This site on a Bacillaceae glutaredoxin poses a problem of mixed chemistry. Across a helix and its neighbouring loops, greasy side chains lie beside charged and polar ones. An antibody Fv must cover the former without stranding the latter away from water or a hydrogen-bond partner.

Target: MEVIVFSAKSCGFCHQQSEFLKRNGVEFIEKDVMADKTVFQEFQSLGGTGTPFTIVKRDGAIASKITGFNKDKLVQDLGIEELNG

Starting Fv: VH: QVQLQQSGAELVKPGASVKLSCKASGYDVTNSQIQWVKQRPGQGLEWIGEILTYYRKINYNQKFKGKATLTVDTSSSTAYMQLSSLTSEDSAVYYCANDQLDKSYWGQGTTLTVSS VL: DVVMTQTPLSLPVSLGDQASISCRSSQSSVDSDGDYWLHWYLQKPGQSPKLLIYKASNRASGVPDRFSGSGSGTDFTLKISRVEAEDLGVYFCSQVTADSTTFGGGTKLEIK

The predicted pose of the binder on its target:
């Protein structure tokens, strides 16, 4: 399973999502849409309209696209077993 | 469907300025970008620059800094390029384009003729 | 500044021939996934450019499989396995970096 998060430095929900994923032991690659137009073009090609934008890949194929910090969808699509917290 | 509709041909005198337009439809310009490309007759494509509307950043080809000024009006979904201090070297077809990596959408081009 | 060099400038062919067009950049542009941001376009007479190949080797939607792209680093090739009349025109490579795009000088594919 590979998790890619398109984000921006000024994005408060991006920071909240990053902390949520780290707290739950989820590894992810973070791509800054503001730093590099190639990242921005990739974000667009995947249907990105706002940050955070999360791509979940399984066996090299896209299994989920998540717009915004959607905690319930992240738990479901990443198989997160939340500890009481 | 994505479409870029450019303004009509322009005939202008040397030393003047001109403002070319590129109206976008079929996508949200506020989460996108518009680039501009010059093509002189019988010559190749030259990238002028782009406006990245998502985070309000403009990238210019150094060759066109001071020549071209890029703007966008998000309420009308229209990008603009102003060319200043026109010379015969500015006579060309100018394209606007939207690149989404695996898809590329181009306007029909605007012919600019700079002649006395 | 990135410099893109295309060869040849003109490529006369007969219909059905294989064609090969070269593009060399002065600097590579690679993303964090290891992919090269080198694209190919075709401009037919009187038309705007159309995307053929993105990231060196990926065909855009609707592009026939007789078109293939290859290469790495700074050296890239577009091949057309069997040239058809609809393939005639000028081919451009382009390279995208974090803040710029640079086009090659073009290769005109034309009938002998």
């Amino acid at each position: 399973m590979e998790v890619i998060v398109f984000s921006a430095k000024s994005c408060g929900f991006c920071h909240q999502q990053s902390e949520f994923l780290k707290r739950n032991g989820v590894e992810f690659i973070e791509k800054d849409v503001m730093a590099d137009k190639t990242v921005f073009q990739e974000f667009q090609s995947l249907g990105g309209t706002g940050t955070p934008f999360t791509i979940v890949k399984r066996d090299g194929a896209i299994a989920s696209k998540i717009t915004g910090f959607n905690k319930d969808k992240l738990v479901q699509d990443l198989g997160i077993e939340e500890l009481n917290g | 469907q994505v479409q870029l509709q450019q303004s009509g041909a322009e005939l202008v005198k040397p030393g003047a300025s001109v403002k070319l337009s590129c109206k976008a439809s079929g996508y949200d310009v506020t989460n996108s970008q518009i680039q501009w490309v010059k093509q002189r007759p019988g010559q190749g494509l030259e990238w002028i620059g782009e406006i990245l509307t998502y985070y309000r950043k403009i990238n210019y080809n150094q060759k066109f800094k001071g020549k071209a000024t890029l703007t966008v009006d998000t309420s009308s979904s229209t990008a603009y390029m102003q060319l200043s201090s026109l010379t015969s070297e500015d006579s060309a077809v100018y394209y606007c384009a939207n690149d989404q990596l695996d898809k590329s959408y181009w306007g029909q081009g605007t012919t600019l003729t700079v002649s006395s | 500044d990135v410099v893109m060099t295309q060869t040849p400038l003109s490529l006369p062919v007969s219909l059905g021939d294989q064609a090969s067009i070269s593009c060399r950049s002065s600097q590579s542009s690679v993303d964090s996934d290891g992919d090269y941001w080198l694209h190919w376009y075709l401009q037919k007479p009187g038309q705007s450019p159309k995307l053929l190949i993105y990231k060196a080797s990926n065909r855009a939607s609707g592009v026939p499989d007789r078109f293939s792209g290859s290469g790495s680093g700074t050296d890239f090739t577009l091949k057309i396995s069997r040239v058809e009349a609809e393939d005639l025109g000028v081919y451009f490579c382009s390279q995208v970096t974090a803040d710029s795009t640079t086009f090659g000088g073009g290769t005109k594919l034309e009938i002998k």

All structures and effects on binding here are computed estimates, not measurements. H: and L: mark the antibody's heavy and light chains, each numbered sequentially, and residues without a prefix belong to the target. Each candidate is built on the best design so far and compared with it.

## Candidate 1

Would you expect H:Y54S/H:D99Y/L:S32K to destabilise the complex?

Prediction: Yes, it is likely destabilised. H:Y54 in CDR-H2 and L:S32 in CDR-L1 only graze T51 and K31, respectively, and their replacements make no lasting contact. In CDR-H3, position H:99 still just brushes Q41 and Q44, while H:Q35 gains a hydrogen bond to K37. These small shifts do not explain the decline.

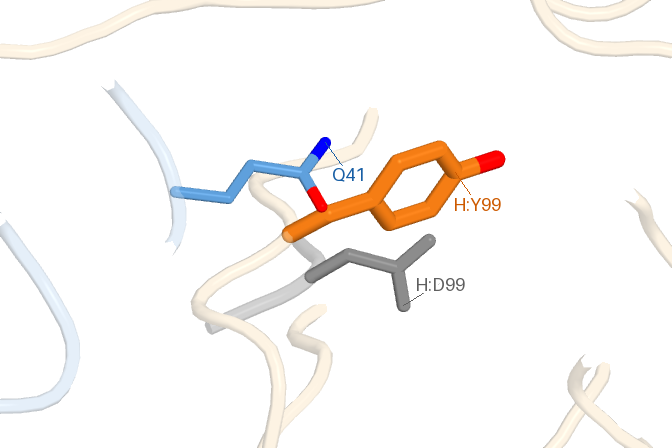
H:D99Y near Q41, with the old side chain gray, the new one orange and the target blue. Throughout, dashed lines are the polar contacts of just the one model drawn; the text goes by what most predictions agree on, which may be fewer bonds.

## Candidate 2

Is H:Y55L/H:L101F something you would regret ordering?

Prediction: Probably; modelled binding gets much worse. H:Y55 in CDR-H2 covers the hydrophobic patch of V33, M34 and F40, while H:L101 in CDR-H3 rests against Q41 and S45. The mutant cannot be placed reliably, so losing one ring and adding another are both suspects.

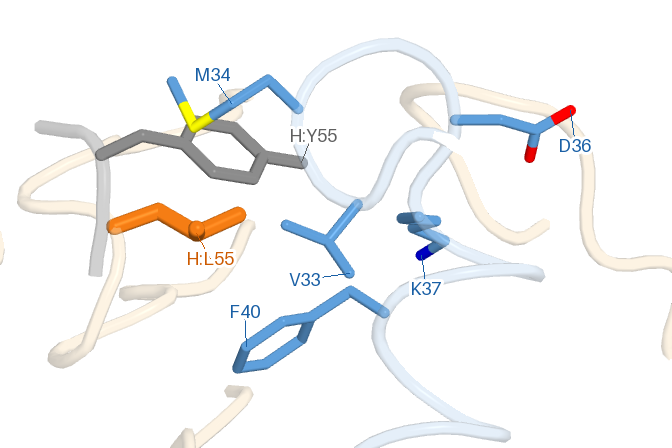
H:Y55L near V33, M34 and F40.

## Candidate 3

Should H:K57A/H:L101R/H:D102N go into affinity maturation?

Prediction: No; it seems to undermine binding severely. H:K57 and H:D102 start with only glancing contacts, to M34 and S45 respectively, whereas H:L101 lies against the helix. All three mutations alter charge, but with no dependable model of the complex, the cause stays open.

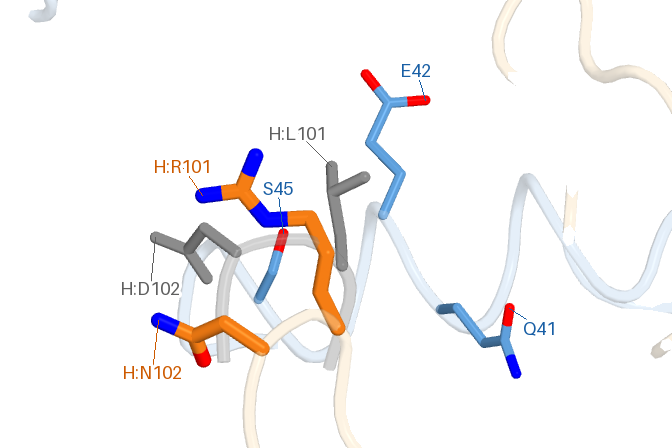
H:L101R/H:D102N near Q41, E42 and S45.

## Candidate 4

What would you expect if H:Y54I/H:Y55M were tested against the target?

Prediction: Expect roughly unchanged binding. Methionine at H:55 keeps M34 and F40 but lets go of V33, while isoleucine at H:54 reaches F40. The two greasy side chains may together make up for the missing ring. The starting design remains the best so far.

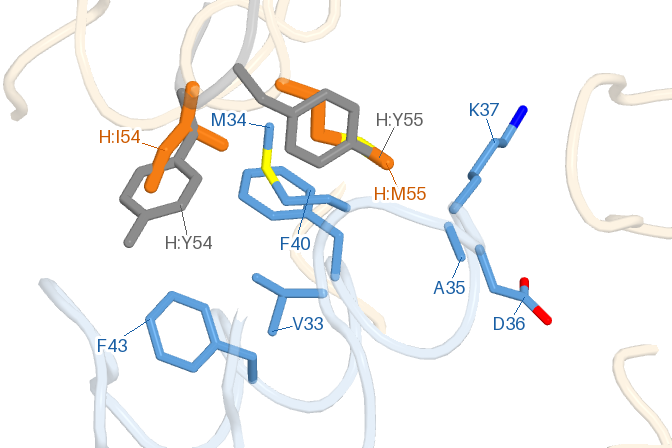
H:Y54I/H:Y55M near V33, M34, F40 and F43.

## Candidate 5

Is H:Y55P/H:D102E/L:D33Q expected to increase affinity?

Prediction: No; a large decrease is expected. Proline removes the ring covering the hydrophobic patch, glutamine removes the charge that pairs L:D33 with K31, and glutamate lengthens a side chain near S45. Either of the first two could be costly, but the mutant's position is too uncertain to tell.

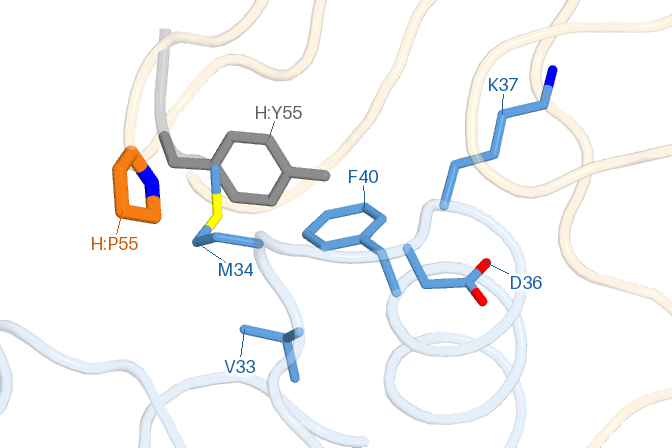
H:Y55P near V33, M34 and F40.

## Candidate 6

Would you expect H:Y55F/L:V96Q to destabilise the complex?

Prediction: Yes, stability likely falls. Phenylalanine preserves the contacts with V33, M34 and F40. In CDR-L3, glutamine keeps valine's contact with K37 and adds a hydrogen bond to Q41, but H:S32 loses its bond to Q44. The new bond may not repay the cost of burying a polar amide.

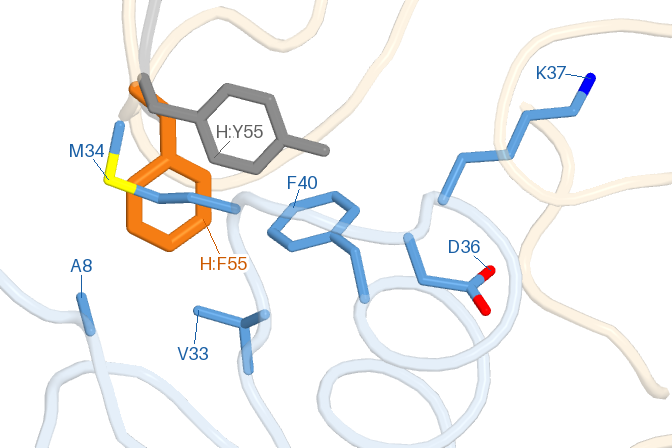
H:Y55F near V33, M34 and F40.

## Candidate 7

Would you regret ordering H:N31I/H:S32Y/H:Y55F?

Prediction: Not really; computed binding is about the same. In CDR-H1, both hydrogen bonds to Q44 disappear, but H:I31 still touches T49 and H:Y32 leans on Q44. H:F55 again covers the hydrophobic patch. Packing may offset the lost bonds, though the best design so far stays in place.

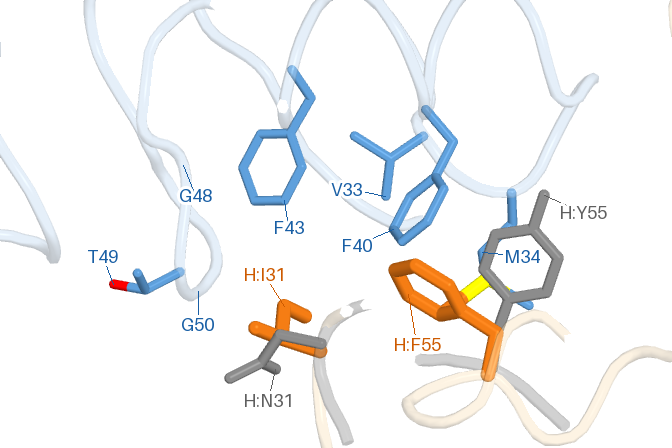
H:N31I/H:Y55F near V33, M34, F40 and T49.

## Candidate 8

Should H:L52F/H:Y55F go into affinity maturation?

Prediction: Yes; it seems to boost binding. In CDR-H2, leucine at H:52 touches only F40, whereas phenylalanine also meets K37, whose long hydrocarbon stem can suit a ring. H:F55 keeps tyrosine's contacts. L:S100 gains a backbone hydrogen bond to K37, and H:S32 loses its bond to Q44. Broader packing plausibly helps, and both mutations are carried forward.

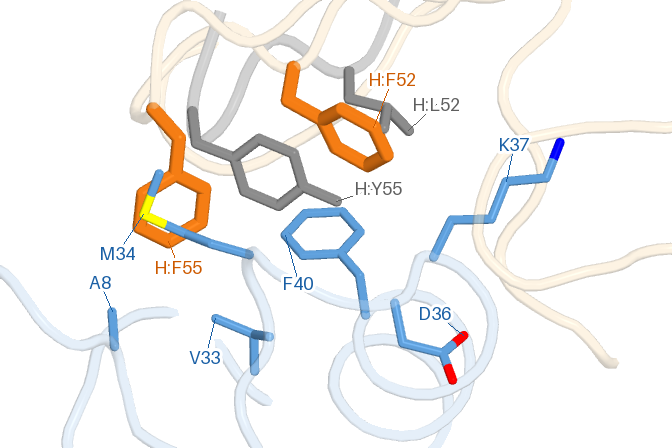
H:L52F/H:Y55F near V33, M34, K37 and F40.

## Candidate 9

What would you expect from H:F52L/H:D99P/L:S29Y?

Prediction: Expect weaker binding, most likely. In CDR-L1, tyrosine gives the previously idle L:29 hydrogen bonds to D36 and T38. However, H:L52 gives up K37, H:P99 merely grazes Q41, and H:L101 loses Q41 as H:Q33 takes it up. The lost packing may outweigh the new bonds in this setting.

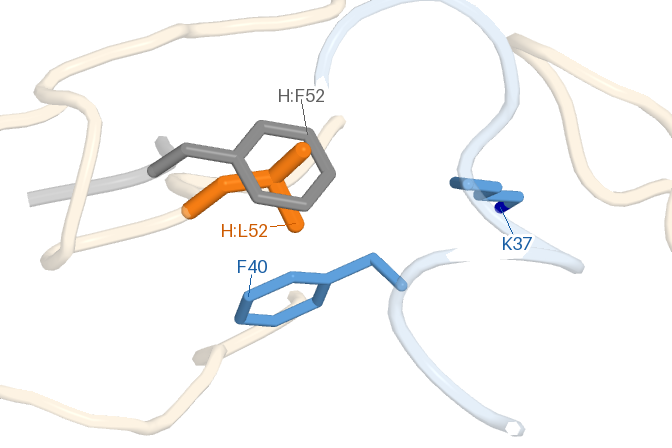
H:F52L near K37 and F40.

## Candidate 10

Is H:F55I/L:T101A expected to raise affinity?

Prediction: No; a decrease is expected. Isoleucine holds M34 and F40 but misses V33, and alanine in CDR-L3 lacks the hydroxyl that bonds to K37. H:Q33 also leaves F40, and H:K57 loses its bond to the M34 backbone. New bonds from H:D99 to Q41 apparently fail to compensate.

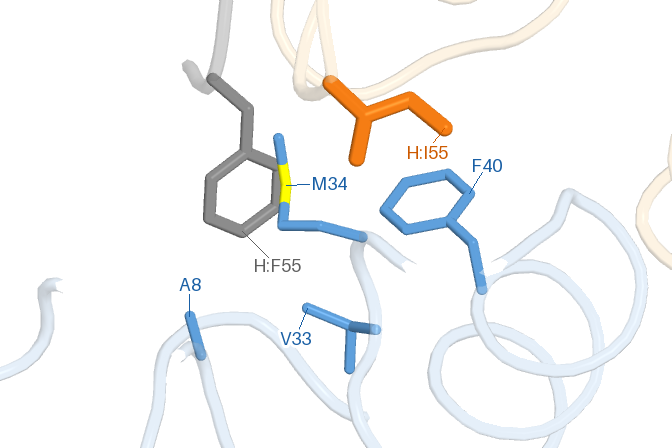
H:F55I near A8, V33, M34 and F40.

## Candidate 11

Would H:Q35I/H:F52I/H:L101R destabilise the complex?

Prediction: Yes, it probably would. Arginine at H:101 forms a salt bridge with E42, but leucine's packing on Q41 and S45 is gone. H:I52 keeps F40 and loses K37, while H:35 has no stable target contact either way. The salt bridge may be worth less than the packing surrendered.

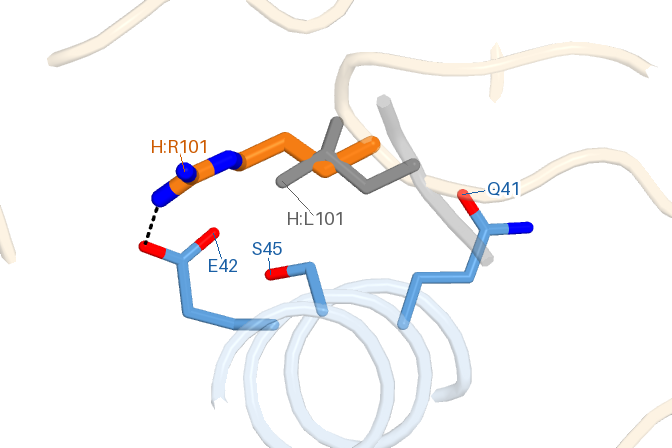
H:L101R near Q41, E42 and S45.

## Candidate 12

Is L:W37H/L:T101K an order you would regret?

Prediction: Probably; modelled binding gets worse. The framework residue L:W37 spans T38 and Q41, while the smaller histidine reaches only T38. Lysine at L:101 loses threonine's hydrogen bond to K37 and may be repelled by its like charge. The backbone bonds from L:S100 to K37 and H:N31 to Q44 also vanish.

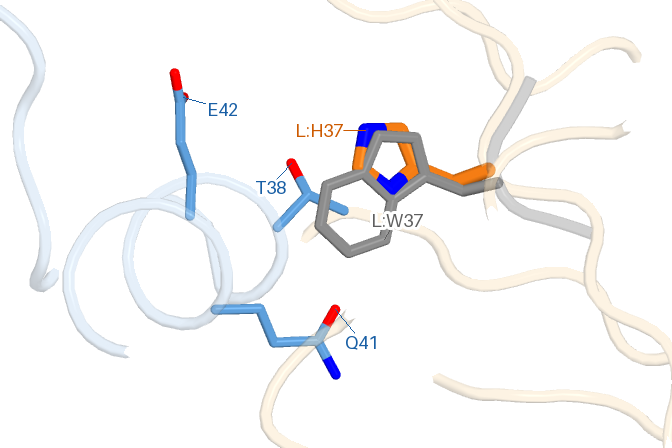
L:W37H near T38, Q41 and E42.

## Candidate 13

Does H:N31W/H:Q33M/H:F52L belong in affinity maturation?

Prediction: Yes; it seems to strengthen binding. Tryptophan at H:31 keeps asparagine's hydrogen bonds to Q44 and T49 and extends its packing from T49 to F43, G50 and T51. Methionine at H:33 reaches K37 and Q41 as well as F40. This wider CDR-H1 coverage may make up for H:L52 leaving K37 and H:F55 leaving F40. All three mutations are carried forward.

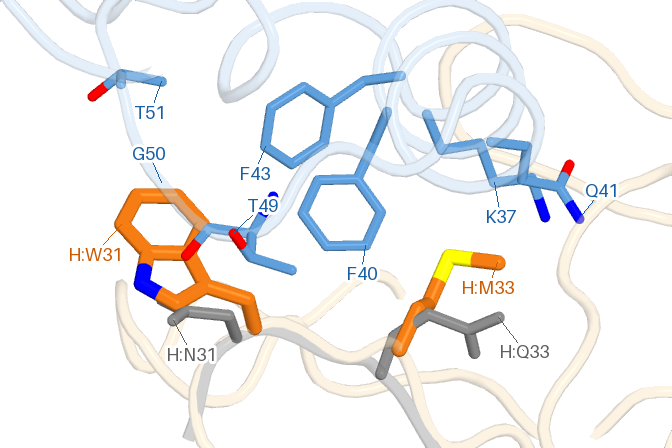
H:N31W/H:Q33M near K37, F40, Q41, F43 and T49.

## Candidate 14

What would you expect if H:F55I/H:K57V/L:D99W were tested?

Prediction: Binding is likely weaker. H:F55 now covers A8, V33 and M34, and isoleucine retains only M34. Valine loses both the packing and the backbone hydrogen bond that H:K57 makes with M34. L:W99 only skims K37, as aspartate does, and H:W31 shifts from T49 and G50 to F40. Both target loops appear less well held.

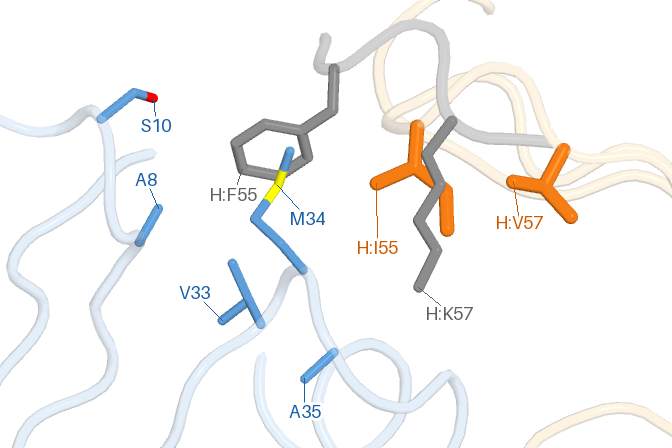
H:F55I/H:K57V near A8, V33 and M34.

## Candidate 15

Is H:D99Y/H:L101F expected to increase affinity?

Prediction: No; affinity is expected to fall. Tyrosine lies against Q41, but the backbone hydrogen bond made there by H:D99 is lost. Phenylalanine keeps only S45 of leucine's two partners. Two large rings may stop CDR-H3 from settling against this polar stretch of helix.

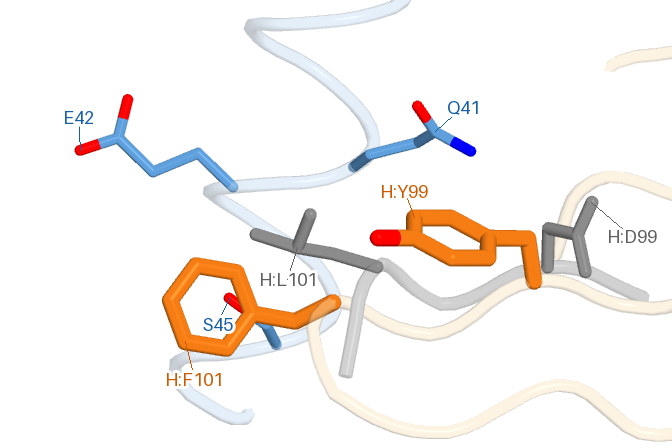
H:D99Y/H:L101F near Q41, E42 and S45.

## Candidate 16

Would you expect H:E50P/L:D99L to destabilise the complex?

Prediction: Yes, it is likely destabilised a great deal. H:E50 in CDR-H2 packs against K37 and forms a salt bridge with it, whereas proline scarcely reaches it. L:99 trades a faint contact with K37 for one with A35, and H:W31 loses its bond to Q44. H:W47 now touches K37 but cannot balance its charge, so the lost salt bridge is the leading suspect.

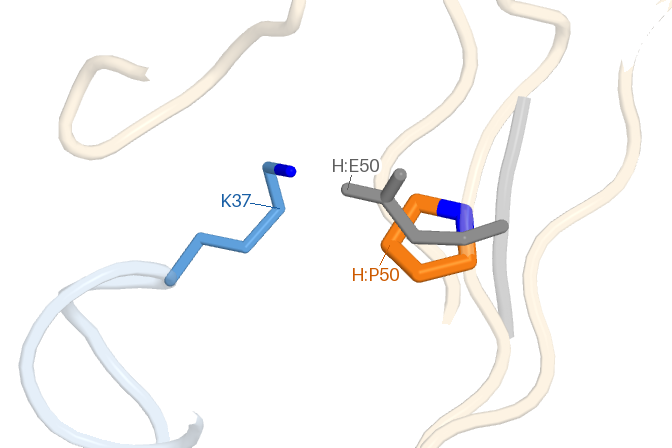
H:E50P near K37.

## Candidate 17

Would you regret ordering H:M33W/H:L52M/L:D33E?

Prediction: Probably; computed binding gets far worse. Tryptophan at H:33 keeps F40 but loses K37 and Q41. H:M52 adds M34, and L:E33 preserves the salt bridge with K31. Meanwhile, H:W31 loses its hold on Q44 and T49, suggesting that a rigid ring at H:33 may displace CDR-H1 where flexible methionine fits.

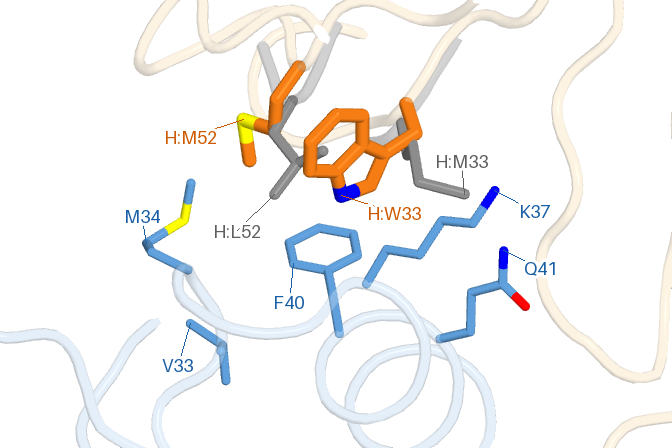
H:M33W/H:L52M near M34, K37, F40 and Q41.

## Candidate 18

Should H:D99P/H:L101A/L:S29Y go into affinity maturation?

Prediction: Yes; it seems to improve binding. H:P99 rests on Q41 and makes a backbone hydrogen bond to Q44. Alanine replaces leucine's packing with backbone bonds to Q41 and S45, perhaps by letting CDR-H3 approach more closely. L:Y29 bonds to D36 and T38. Q44 loses H:W31 as a partner but gains H:M33 and H:N98, and H:F55 regains F40.

The proline and tyrosine also appear in candidate 9, so their value may depend on H:A101 or the remodelled CDR-H1. All three mutations are kept.

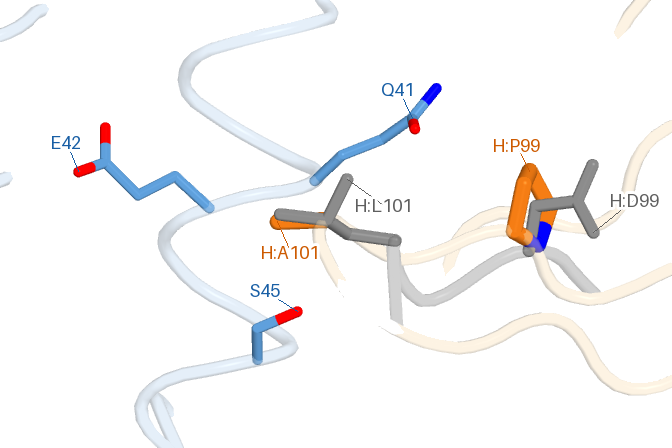
H:D99P/H:L101A near Q41, E42 and S45.

## The resulting design

Candidate 18 is the best overall, with a confidently modelled interface and far better predicted binding than the start. It carries H:N31W/H:Q33M/H:Y55F/H:D99P/H:L101A/L:S29Y.

Final Fv: VH: QVQLQQSGAELVKPGASVKLSCKASGYDVTWSMIQWVKQRPGQGLEWIGEILTYFRKINYNQKFKGKATLTVDTSSSTAYMQLSSLTSEDSAVYYCANPQADKSYWGQGTTLTVSS VL: DVVMTQTPLSLPVSLGDQASISCRSSQSYVDSDGDYWLHWYLQKPGQSPKLLIYKASNRASGVPDRFSGSGSGTDFTLKISRVEAEDLGVYFCSQVTADSTTFGGGTKLEIK

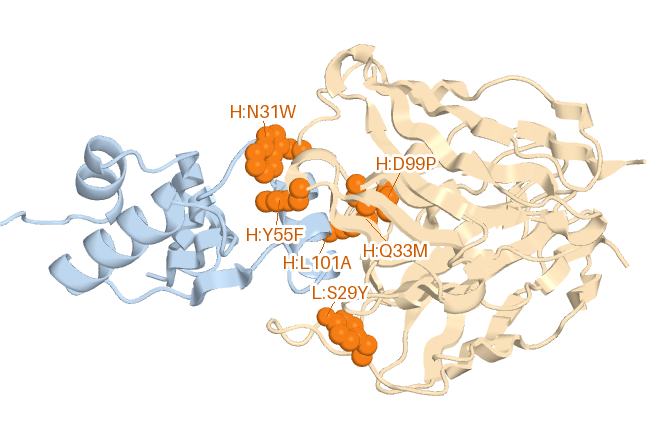
The whole final complex, with the target pale blue, the binder pale orange and side chains that differ from the start as orange spheres.

## What this target wants

The predictions favor hydrophobic cover on the greasy surfaces: an aromatic ring at H:55 over V33, M34 and F40, tryptophan at H:31 against F43, T49 and G50, and flexible methionine at H:33 across K37, F40 and Q41. Either leucine or phenylalanine can serve at H:52, depending on its neighbours.

They also favor partners for the polar groups. K37 is met by the acid of H:E50, the hydroxyl of L:T101 and the CDR-L3 backbone. L:D33 pairs with K31, H:K57 holds the M34 backbone, and L:Y29 bonds to D36 and T38, with L:W37 packed alongside. Compact H:P99 and H:A101 accompany a network of backbone bonds to Q41, Q44 and S45.

The predictions argue against removing K37's partners, shrinking L:W37, or placing phenylalanine or arginine at H:101, tryptophan at H:33, or leucine, isoleucine or proline at H:55. Every candidate combines mutations, so these preferences are inferences rather than isolated effects.